The site to be bound on UPF0248 protein EF808_06915, from Archaea, poses a problem of mixed chemistry. A tryptophan sits among lysines and an arginine on a helical stretch, while a neighbouring stretch mixes hydrophobic side chains with acidic ones. A binder has to cover the nonpolar surface without leaving charged groups cut off from both water and partners.

The target sequence is MRAREMLNKLKWHPDYEARRYTVVYLHRGAPRNERAIAFEDIDELCTSDFRIVREDGIESYIPYHRVLRIEGPDGKVVWRKRPPPTT

The starting binder, an antibody Fv, is VH: QVQLQQSGPRLVRPSQTLSLTCAISGDSVNNLDYMWSWIRQSPSRGLEWLGRTLYYGETVNYYAVSVKSRITVNPDTSRNQFTLQLNSVTPEDTALYYCARQKKTFKRNGGLQYWGQGTLVTVSS VL: QSALTQPASVSGSPGQSITISCTGTSSDVGGFDYVSWYQQHPDKAPKVLLYDDSKRASGVSSRFSGSKSGNTASLTISGLQAEDQADYHCSSEDKNYIYVFGGGTKLTVL

Here is the predicted structure of the unmutated complex.
């Protein structure tokens, strides 16, 4: 399952409560080059990226390929990016 | 150019099953950006949303409480269509039936932006 | 469906502005629920005007605008024209992900 499909599942599947999930994505300059956001901070799921609105009102667009993992309400990883095939 | 073309019978007997088909051109029934709904309209009840099918890597369906025990909406990816099946119909199911494509938005109301042509179904003996 | 309440009819003269209300519970219109608006001429399918409270659908005139305050959403039509005479429906998704239409409002242009 791709990141976009998993984010859609969390939003639209009746058994999931999306606001209880955390999305961790690649962000250069942050600790460990990671940034975590609550799913409820996502403003829109677009074709190639998702949009977040920070507390200062500034919008950021995050490509789905930057998503590293999605964590459940208990902190367990429920989805993890599969690394590309390498030698 | 998305088009929704409806087909199905216009007269159904009480206690039988009403079956309608909505054929999609210019899009896919599995498009992650959309959901696919059935709606009906009658003078006594106005517009009534009946149910929808949607895809997020697998299919899920939602149905209006009033018809949940009798309704099935089935996507068909091979024919690029979706169907309505309403069991055990009565004359109160007489209505103009529409299919529609609903836009997914994070606020959950991107609206029913494309509609089929409508099919008037009469339920009588 | 009585979950979203609209006036049965409204009227206005050409050039005036009119407003159609859609009132529900906090789970349907207020709070986090967003509203769409549809126009329906006789013998035609409904056409979406506004979605997510106030976003205009493609090709919809800026004369149509939407707002929400508390449990009431409003559709405003400015510069009323004869072709605006139609039925208008609001809709929202309830807390159980069930889509709901209001009862509809007949607009008469006098």
């Amino acid at each position: 399952m791709r990141a976009r499909e998993m984010l859609n599942k969390l939003k639209w599947h009746p058994d999931y409560e999306a606001r209880r999930y955390t999305v961790v994505y690649l962000h250069r300059g942050a600790p460990r080059n990671e940034r975590a956001i609550a799913f409820e901070d996502i403003d829109e799921l677009c074709t190639s990226d998702f949009r977040i609105v920070r507390e200062d009102g500034i919008e950021s667009y995050i490509p789905y390929h930057r998503v590293l993992r999605i964590e459940g309400p208990d902190g367990k990883v429920v989805w993890r990016k599969r690394p590309p095939p390498t030698t | 150019q998305v088009q929704l073309q409806q087909s199905g019978p216009r007269l159904v007997r009480p206690s039988q099953t009403l079956s309608l088909t909505c054929a999609i051109s210019g899009d896919s029934v599995n498009n992650l950006d959309y959901m696919w709904s059935w709606i009906r309209q009658s003078p006594s009840r106005g517009l009534e949303w009946l149910g929808r099918t949607l895809y997020y890597g697998e299919t899920v369906n939602y149905y209006a409480v009033s018809v949940k025990s009798r309704i099935t909406v089935n996507p068909d990816t091979s024919r690029n269509q979706f169907t309505l099946q309403l069991n055990s119909v009565t004359p109160e199911d007489t209505a103009l039936y529409y299919c529609a494509r609903q836009k997914k938005t994070f606020k959950r109301n991107g609206g029913l932006q494309y509609w089929g042509q409508g099919t008037l179904v009469t339920v009588s003996s | 469906q009585s979950a979203l309440t609209q006036p049965a009819s409204v009227s206005g003269s050409p050039g005036q502005s009119i407003t159609i209300s859609c009132t529900g519970t906090s789970s349907d219109v207020g709070g986090f629920d967003y509203v769409s608006w549809y126009q329906q001429h006789p013998d035609k399918a409904p056409k979406v005007l506004l979605y997510d409270d106030s976003k205009r659908a493609s090709g919809v005139s800026s004369r149509f605008s939407g707002s929400k305050s508390g449990n009431t959403a409003s559709l405003t039509i400015s510069g009323l024209q004869a072709e605006d005479q139609a039925d208008y429906h609001c809709s929202s998704e309830d807390k159980n992900y069930i889509y709901v239409f209001g009862g509809g409002t007949k607009l008469t242009v006098l």

All structures and binding effects described here come from computation, and none is measured. Binder residues carry H: for the heavy chain or L: for the light chain, and target residues have no prefix. Numbering runs sequentially along each chain, not by an antibody scheme. Each mutant is built on and compared with the reference, meaning the best design so far.

## Mutant 1

Once H:L32D + H:D33T + H:V60F is made, the binder is predicted to grip the target far more loosely than the starting design does. In CDR-H1 of the reference, H:L32 lies against R4 and E5, and H:D33 forms a salt bridge with R4. In CDR-H2, H:V60 rests on P14. The mutant cannot be placed reliably, so its contacts are unknown. Losing the charge pair is a plausible cause, though either other substitution could contribute.

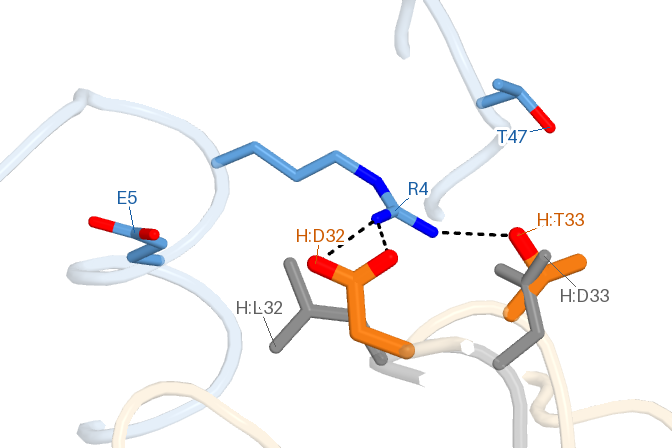
H:L32D and H:D33T are shown near R4, E5 and T47, with old side chains gray, new ones orange and target residues blue. Throughout, dashed lines are the polar contacts of just the one model drawn; only those that persist from model to model count as bonds in the text.

## Mutant 2

The H:Y56E + H:F106N mutant is predicted to bind much worse. H:Y56, in CDR-H2, lies along N8, K9 and H13 and hydrogen-bonds to H13. H:F106, in CDR-H3, nestles among K11, F39, I42, D43, E44 and L45, while its backbone hydrogen-bonds to K11 and E44. No dependable pose emerges, but trading both rings for smaller polar groups probably sacrifices considerable packing.

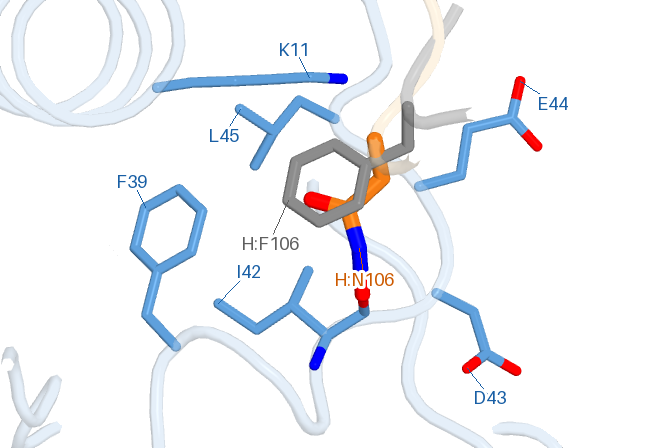
H:F106N is shown among K11, F39, I42 and L45.

## Mutant 3

Set against the reference, H:L32Q + H:F106R is a far weaker binder in the model. It replaces the leucine beside R4 and E5 and the ring in the F39, I42 and L45 pocket, and the resulting geometry is uncertain. Arginine might seem to suit nearby D43 and E44, but a charge is probably costly among the nonpolar side chains. Its effect cannot be separated from that of H:L32Q.

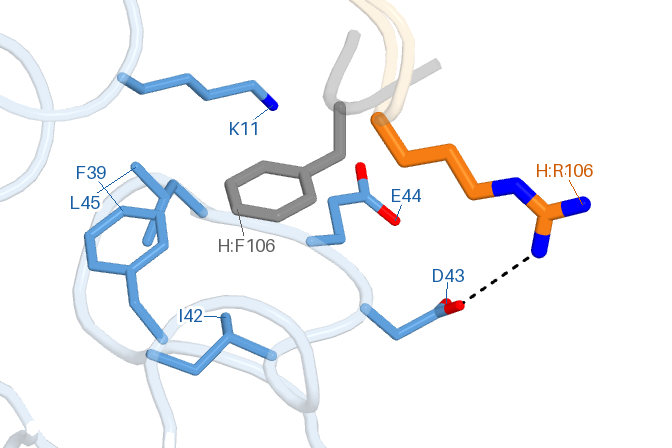
H:F106R is shown with F39, I42, D43, E44 and L45.

## Mutant 4

For H:Y55I + H:Y56M + H:T105N, the prediction is worse binding than the reference. H:Y55 only grazes E5, and H:T105 only grazes W12 and E44, so H:Y56 has the most to lose. Methionine lacks its flat ring and may fit less well along N8, K9 and H13, although no trustworthy pose is available to check this.

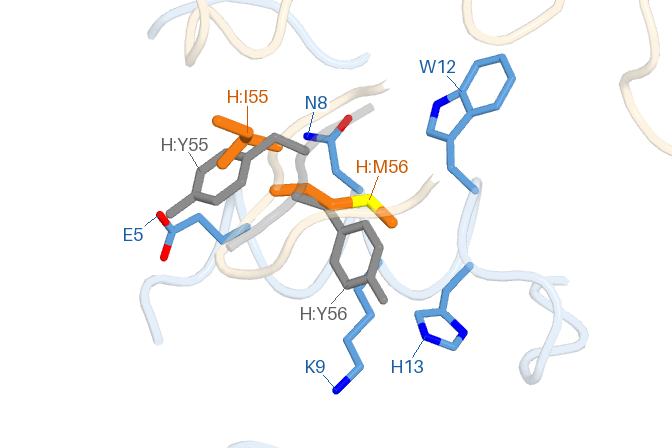
H:Y56M and H:Y55I are shown near E5, N8, K9, W12 and H13.

## Mutant 5

With H:Y56F + H:T105S + L:Y97H in place, the binder is expected to hold the target more tightly. H:F56 gives up the hydrogen bond to H13 but keeps the tyrosine's packing and adds W12. H:S105 remains peripheral. In CDR-L3, where L:Y97 has no lasting contact, L:H97 lies against W12 and hydrogen-bonds to the K11 backbone.

Elsewhere, H:K107 gains a hydrogen bond to the E40 backbone, and H:R108 loses its bond to the K11 backbone and nears the like-charged R51. H:K104 loses its bond to N8, and H:Y62 leaves P14. Better enclosure of W12 may outweigh these losses, but the credit belongs to the set. All three substitutions enter the reference.

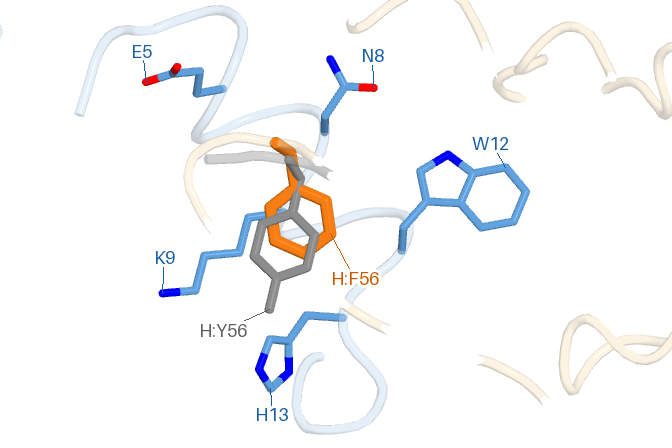
H:Y56F is shown beside N8, K9, W12 and H13.

## Mutant 6

The H:L54I mutant is computed to bind better. Both side chains at this CDR-H2 position rest against W12, so the contacts do not explain the gain. Isoleucine branches closer to the backbone and may match the indole more snugly. It is carried forward.

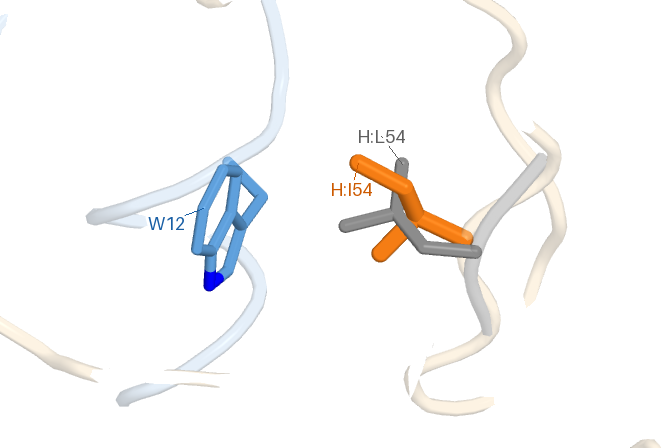
H:L54I is shown next to W12.

## Mutant 7

Compared with the reference, H:F56D + H:E58D + H:K104D is predicted to be a much weaker binder. It removes the ring spanning N8, K9, W12 and H13, shortens the acid paired with K9, and replaces a CDR-H3 lysine lying against W12. The new arrangement is unresolved. Carboxylates crowded around a tryptophan probably repel one another and cover it poorly, even with target lysines nearby.

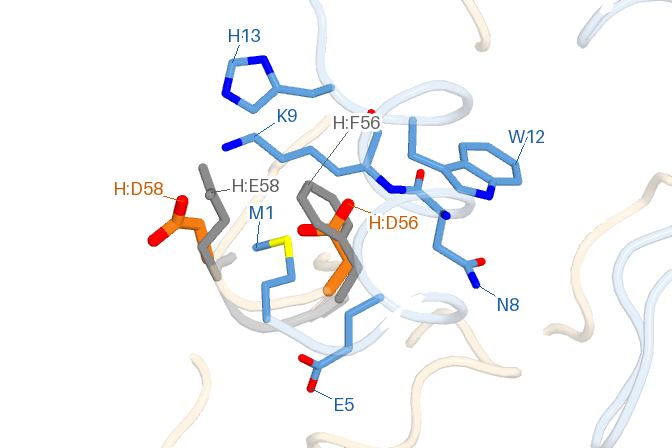
H:F56D and H:E58D are laid onto the reference pose near N8, K9, W12 and H13.

## Mutant 8

For H:Y55F + H:E58D + H:K107Y, modelled binding comes out far worse. H:F55 loses the faint contact with E5. H:D58 keeps the salt bridge to K9 but no longer packs against it. H:Y107, in CDR-H3, still meets D43 but lacks the hydrogen bond to the E40 backbone, while H:S105 gains one to E44. These modest shifts do not readily explain so large a drop.

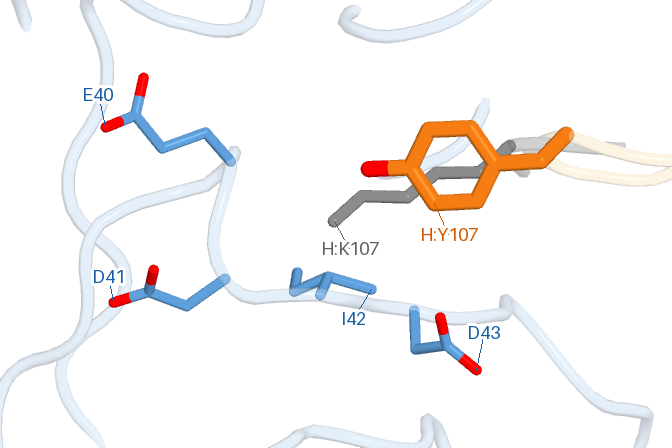
H:K107Y is shown near E40, D41, I42 and D43.

## Mutant 9

Once H:I54F is made, the predicted grip is far looser. Phenylalanine still contacts W12, but H:F56 loses its packing against W12, as H:E58 does against K9. A new hydrogen bond from H:S105 to E44 does not compensate. The likely explanation is that a bulky ring here displaces its CDR-H2 neighbours.

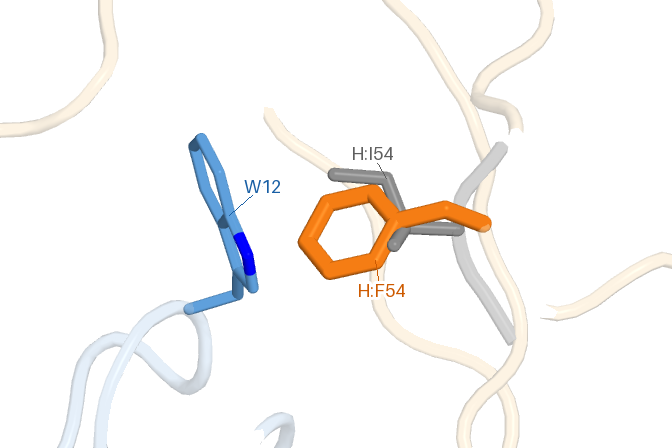
H:I54F is shown next to W12.

## Mutant 10

The L:K95R mutant is predicted to bind about as well as the reference. Neither side chain at this CDR-L3 position holds a contact with the target, and the charge is conserved, which fits the lack of effect. The reference keeps its lysine.

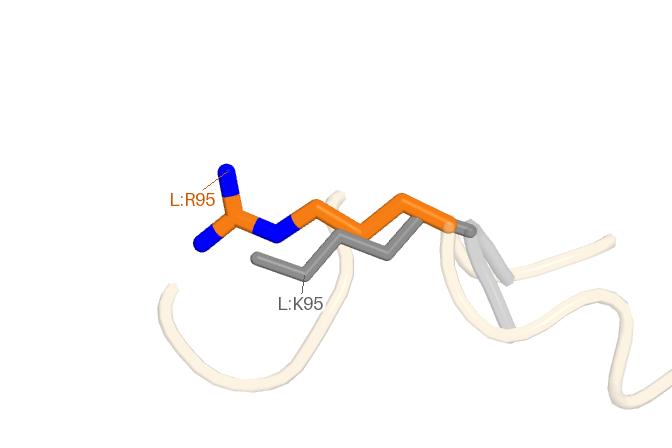
L:K95R is shown, with no target residue close enough to draw.

## Mutant 11

Against the reference, H:F106M + L:F32Y is a stronger binder in the model. H:M106 keeps the phenylalanine's pocket neighbours and its backbone hydrogen bonds to K11 and E44. Position L:32, in CDR-L1, has no persistent target contact before or after. H:S105 gains a hydrogen bond to E44, and H:K107 loses its bond to the E40 backbone. Flexible methionine may let the loop settle better, though an indirect effect of L:Y32 is possible. Both substitutions are kept.

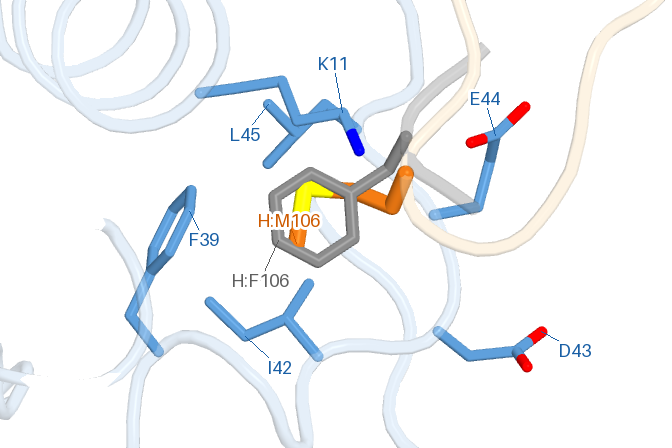
H:F106M is shown among K11, F39, I42, E44 and L45.

## Mutant 12

For H:M106W, the computed result is worse binding. Tryptophan retains the pocket contacts, reaches L7 and adds hydrogen bonds to the backbones of F39 and I42. H:K104 bonds to N8 and H:K107 to the E40 backbone, while H:E58 loses a hydrogen bond to H13. The contacts alone would suggest a gain, so accommodating the larger ring may carry a cost in strain that they do not reveal.

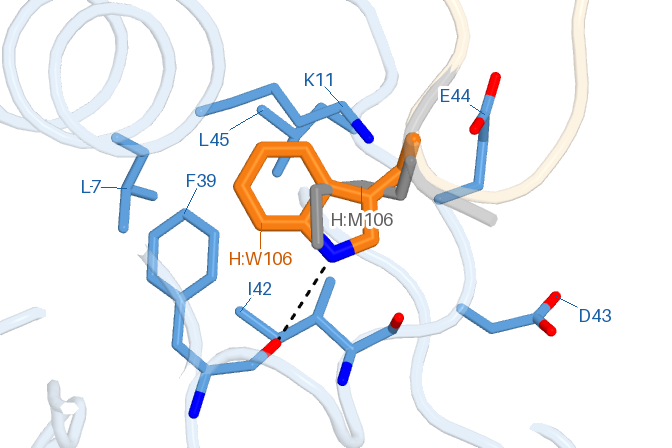
H:M106W is shown among L7, K11, F39, I42 and L45.

## Mutant 13

With H:I54M + H:F56E + H:R108K, the binder is expected to hold on far more loosely. H:M54 still meets W12. H:E56 contacts N8 and W12 and hydrogen-bonds to the K9 backbone, but lacks the ring's packing against K9 and H13. In CDR-H3, H:R108 has a salt bridge to D43 and a hydrogen bond to its backbone, whereas H:K108 merely brushes R51.

Among other shifts, H:E58 approaches the like-charged D15, and H:D33 loses a hydrogen bond to T47. Losing the ring and the D43 pairing may both matter, but neither is isolated.

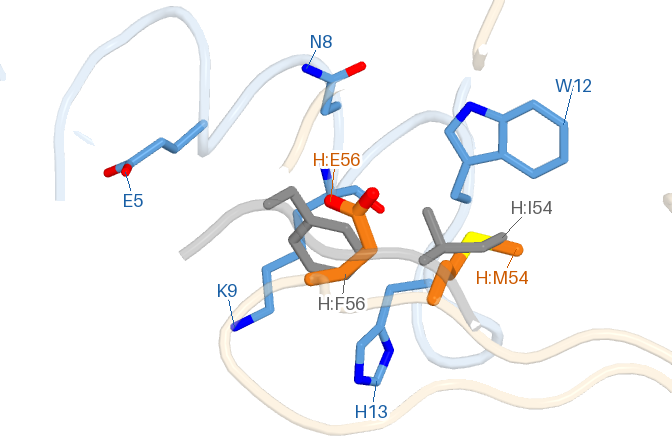
H:F56E and H:I54M are shown near N8, K9, W12 and H13.

## Mutant 14

The H:M106W + L:H97E mutant is predicted to bind much worse. H:W106 occupies the pocket and bonds to the I42 backbone, but its contacts with E44 vanish, as does the bond from H:S105. L:E97 keeps none of the histidine's contacts with K11 and W12, and H:E58 loses its K9 packing and H13 bond. Because H:M106W alone costs less, L:H97E appears to add harm, at least in this pairing.

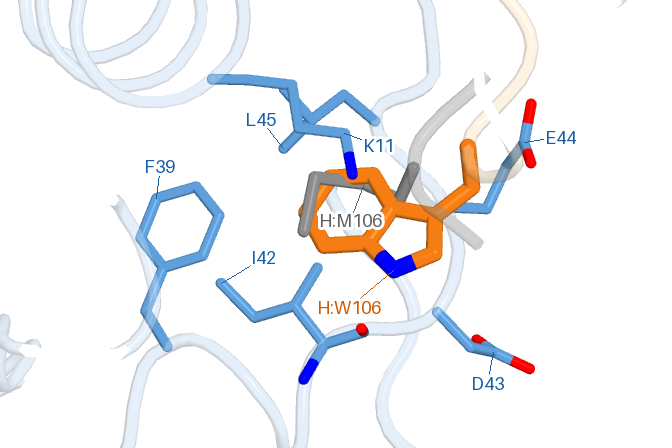
H:M106W is shown with K11, F39, I42, D43, E44 and L45.

## Mutant 15

Relative to the reference, H:F56I + L:E93M is modelled as a weaker binder. H:I56 keeps N8, K9 and H13 but misses W12. In CDR-L3, L:M93 packs against W12, which the glutamate only skims. Meanwhile L:H97 loses its bond to the K11 backbone, and packing lapses between H:E58 and K9 and between H:V60 and P14. Covering W12 from another position apparently does not repay these losses.

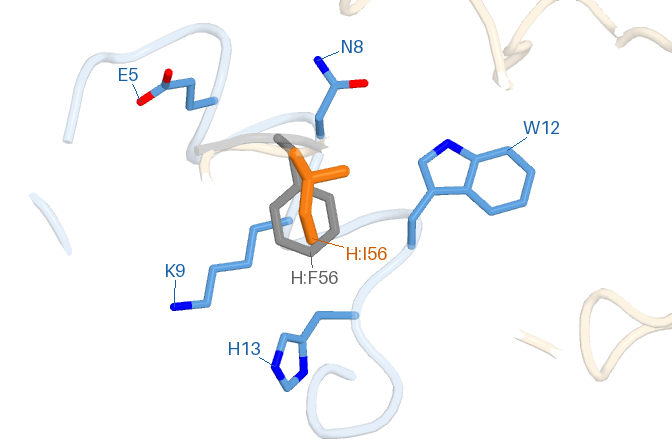
H:F56I is shown beside N8, K9, W12 and H13.

## Mutant 16

For L:H97M + H:L32D, predicted binding falls far below the reference. H:D32 stays against R4 and adds a salt bridge to it. L:M97 still touches W12 but loses both the packing and the backbone hydrogen bond at K11, and H:E58 loses its bond to H13. Losing the histidine is a plausible cause, consistent with mutant 14, although a second acid beside H:D33 could also be costly.

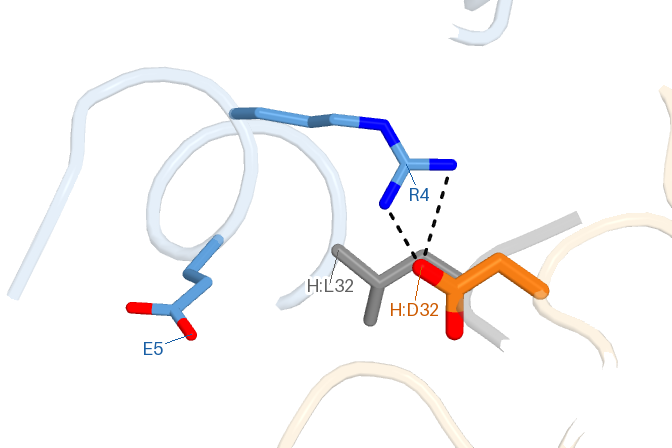
H:L32D is shown near R4 and E5.

## Mutant 17

Once H:I54L + H:K104M is made, the computed grip is much looser. Both positions keep contact with W12, and H:M104 adds N8, but H:D33 loses its bond to T47 and H:E58 its packing against K9. Undoing the substitution of mutant 6 probably explains part of the drop, and removing the lysine's charge may add to it.

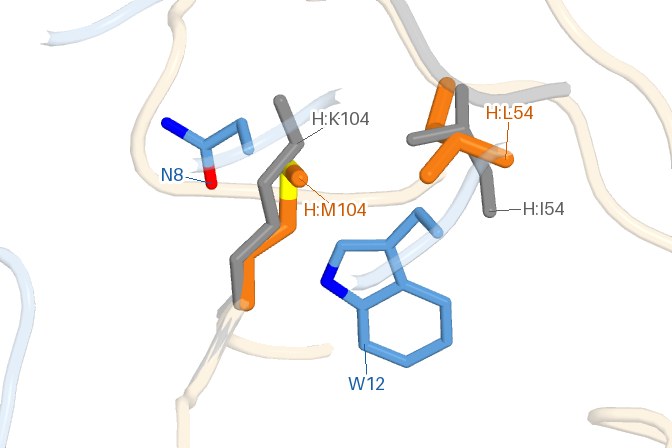
H:K104M and H:I54L are shown near N8 and W12.

## The final design and what the target wants

The best design is mutant 11, which carries H:L54I + H:Y56F + H:T105S + H:F106M + L:F32Y + L:Y97H. It is predicted to bind far better than the starting design, and its interface is modelled with confidence.

Its sequence is VH: QVQLQQSGPRLVRPSQTLSLTCAISGDSVNNLDYMWSWIRQSPSRGLEWLGRTIYFGETVNYYAVSVKSRITVNPDTSRNQFTLQLNSVTPEDTALYYCARQKKSMKRNGGLQYWGQGTLVTVSS VL: QSALTQPASVSGSPGQSITISCTGTSSDVGGYDYVSWYQQHPDKAPKVLLYDDSKRASGVSSRFSGSKSGNTASLTISGLQAEDQADYHCSSEDKNHIYVFGGGTKLTVL

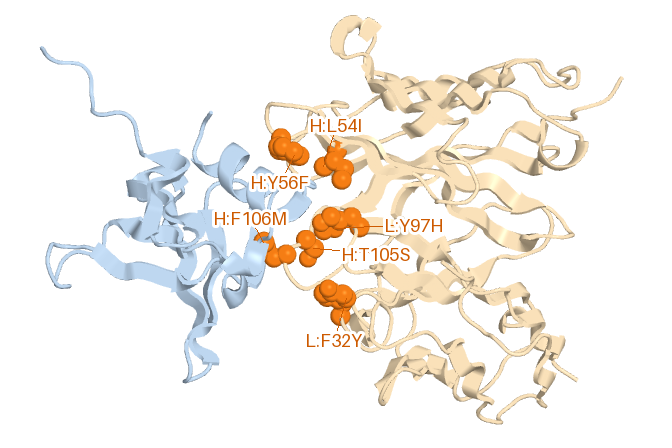
The whole final complex is shown with the target pale blue, the binder pale orange and the side chains that differ from the start as orange spheres.

The predictions favor a close-fitting collar around W12, formed by H:M35, H:I54, H:F56, H:K104 and L:H97. The cleanest evidence is at H:54, where isoleucine outperforms both leucine and phenylalanine. Combined substitutions suggest an aromatic ring at H:56 and a histidine at L:97 that can reach the K11 backbone.

The other anchor is H:106, which fills the F39, I42 and L45 pocket while its backbone bonds to K11 and E44. A moderately sized hydrophobic side chain is favored there, with methionine preferred to tryptophan. Around these anchors, the best design pairs H:D33 with R4, H:E58 with K9 and H:R108 with D43, although none of these salt bridges is tested alone.

The predictions argue against excess bulk at H:54 or H:106 and, less directly, against acids around W12 and strongly polar side chains in the pocket. They favor a good fit over added contacts, since an extra hydrogen bond or salt bridge can accompany weaker predicted binding.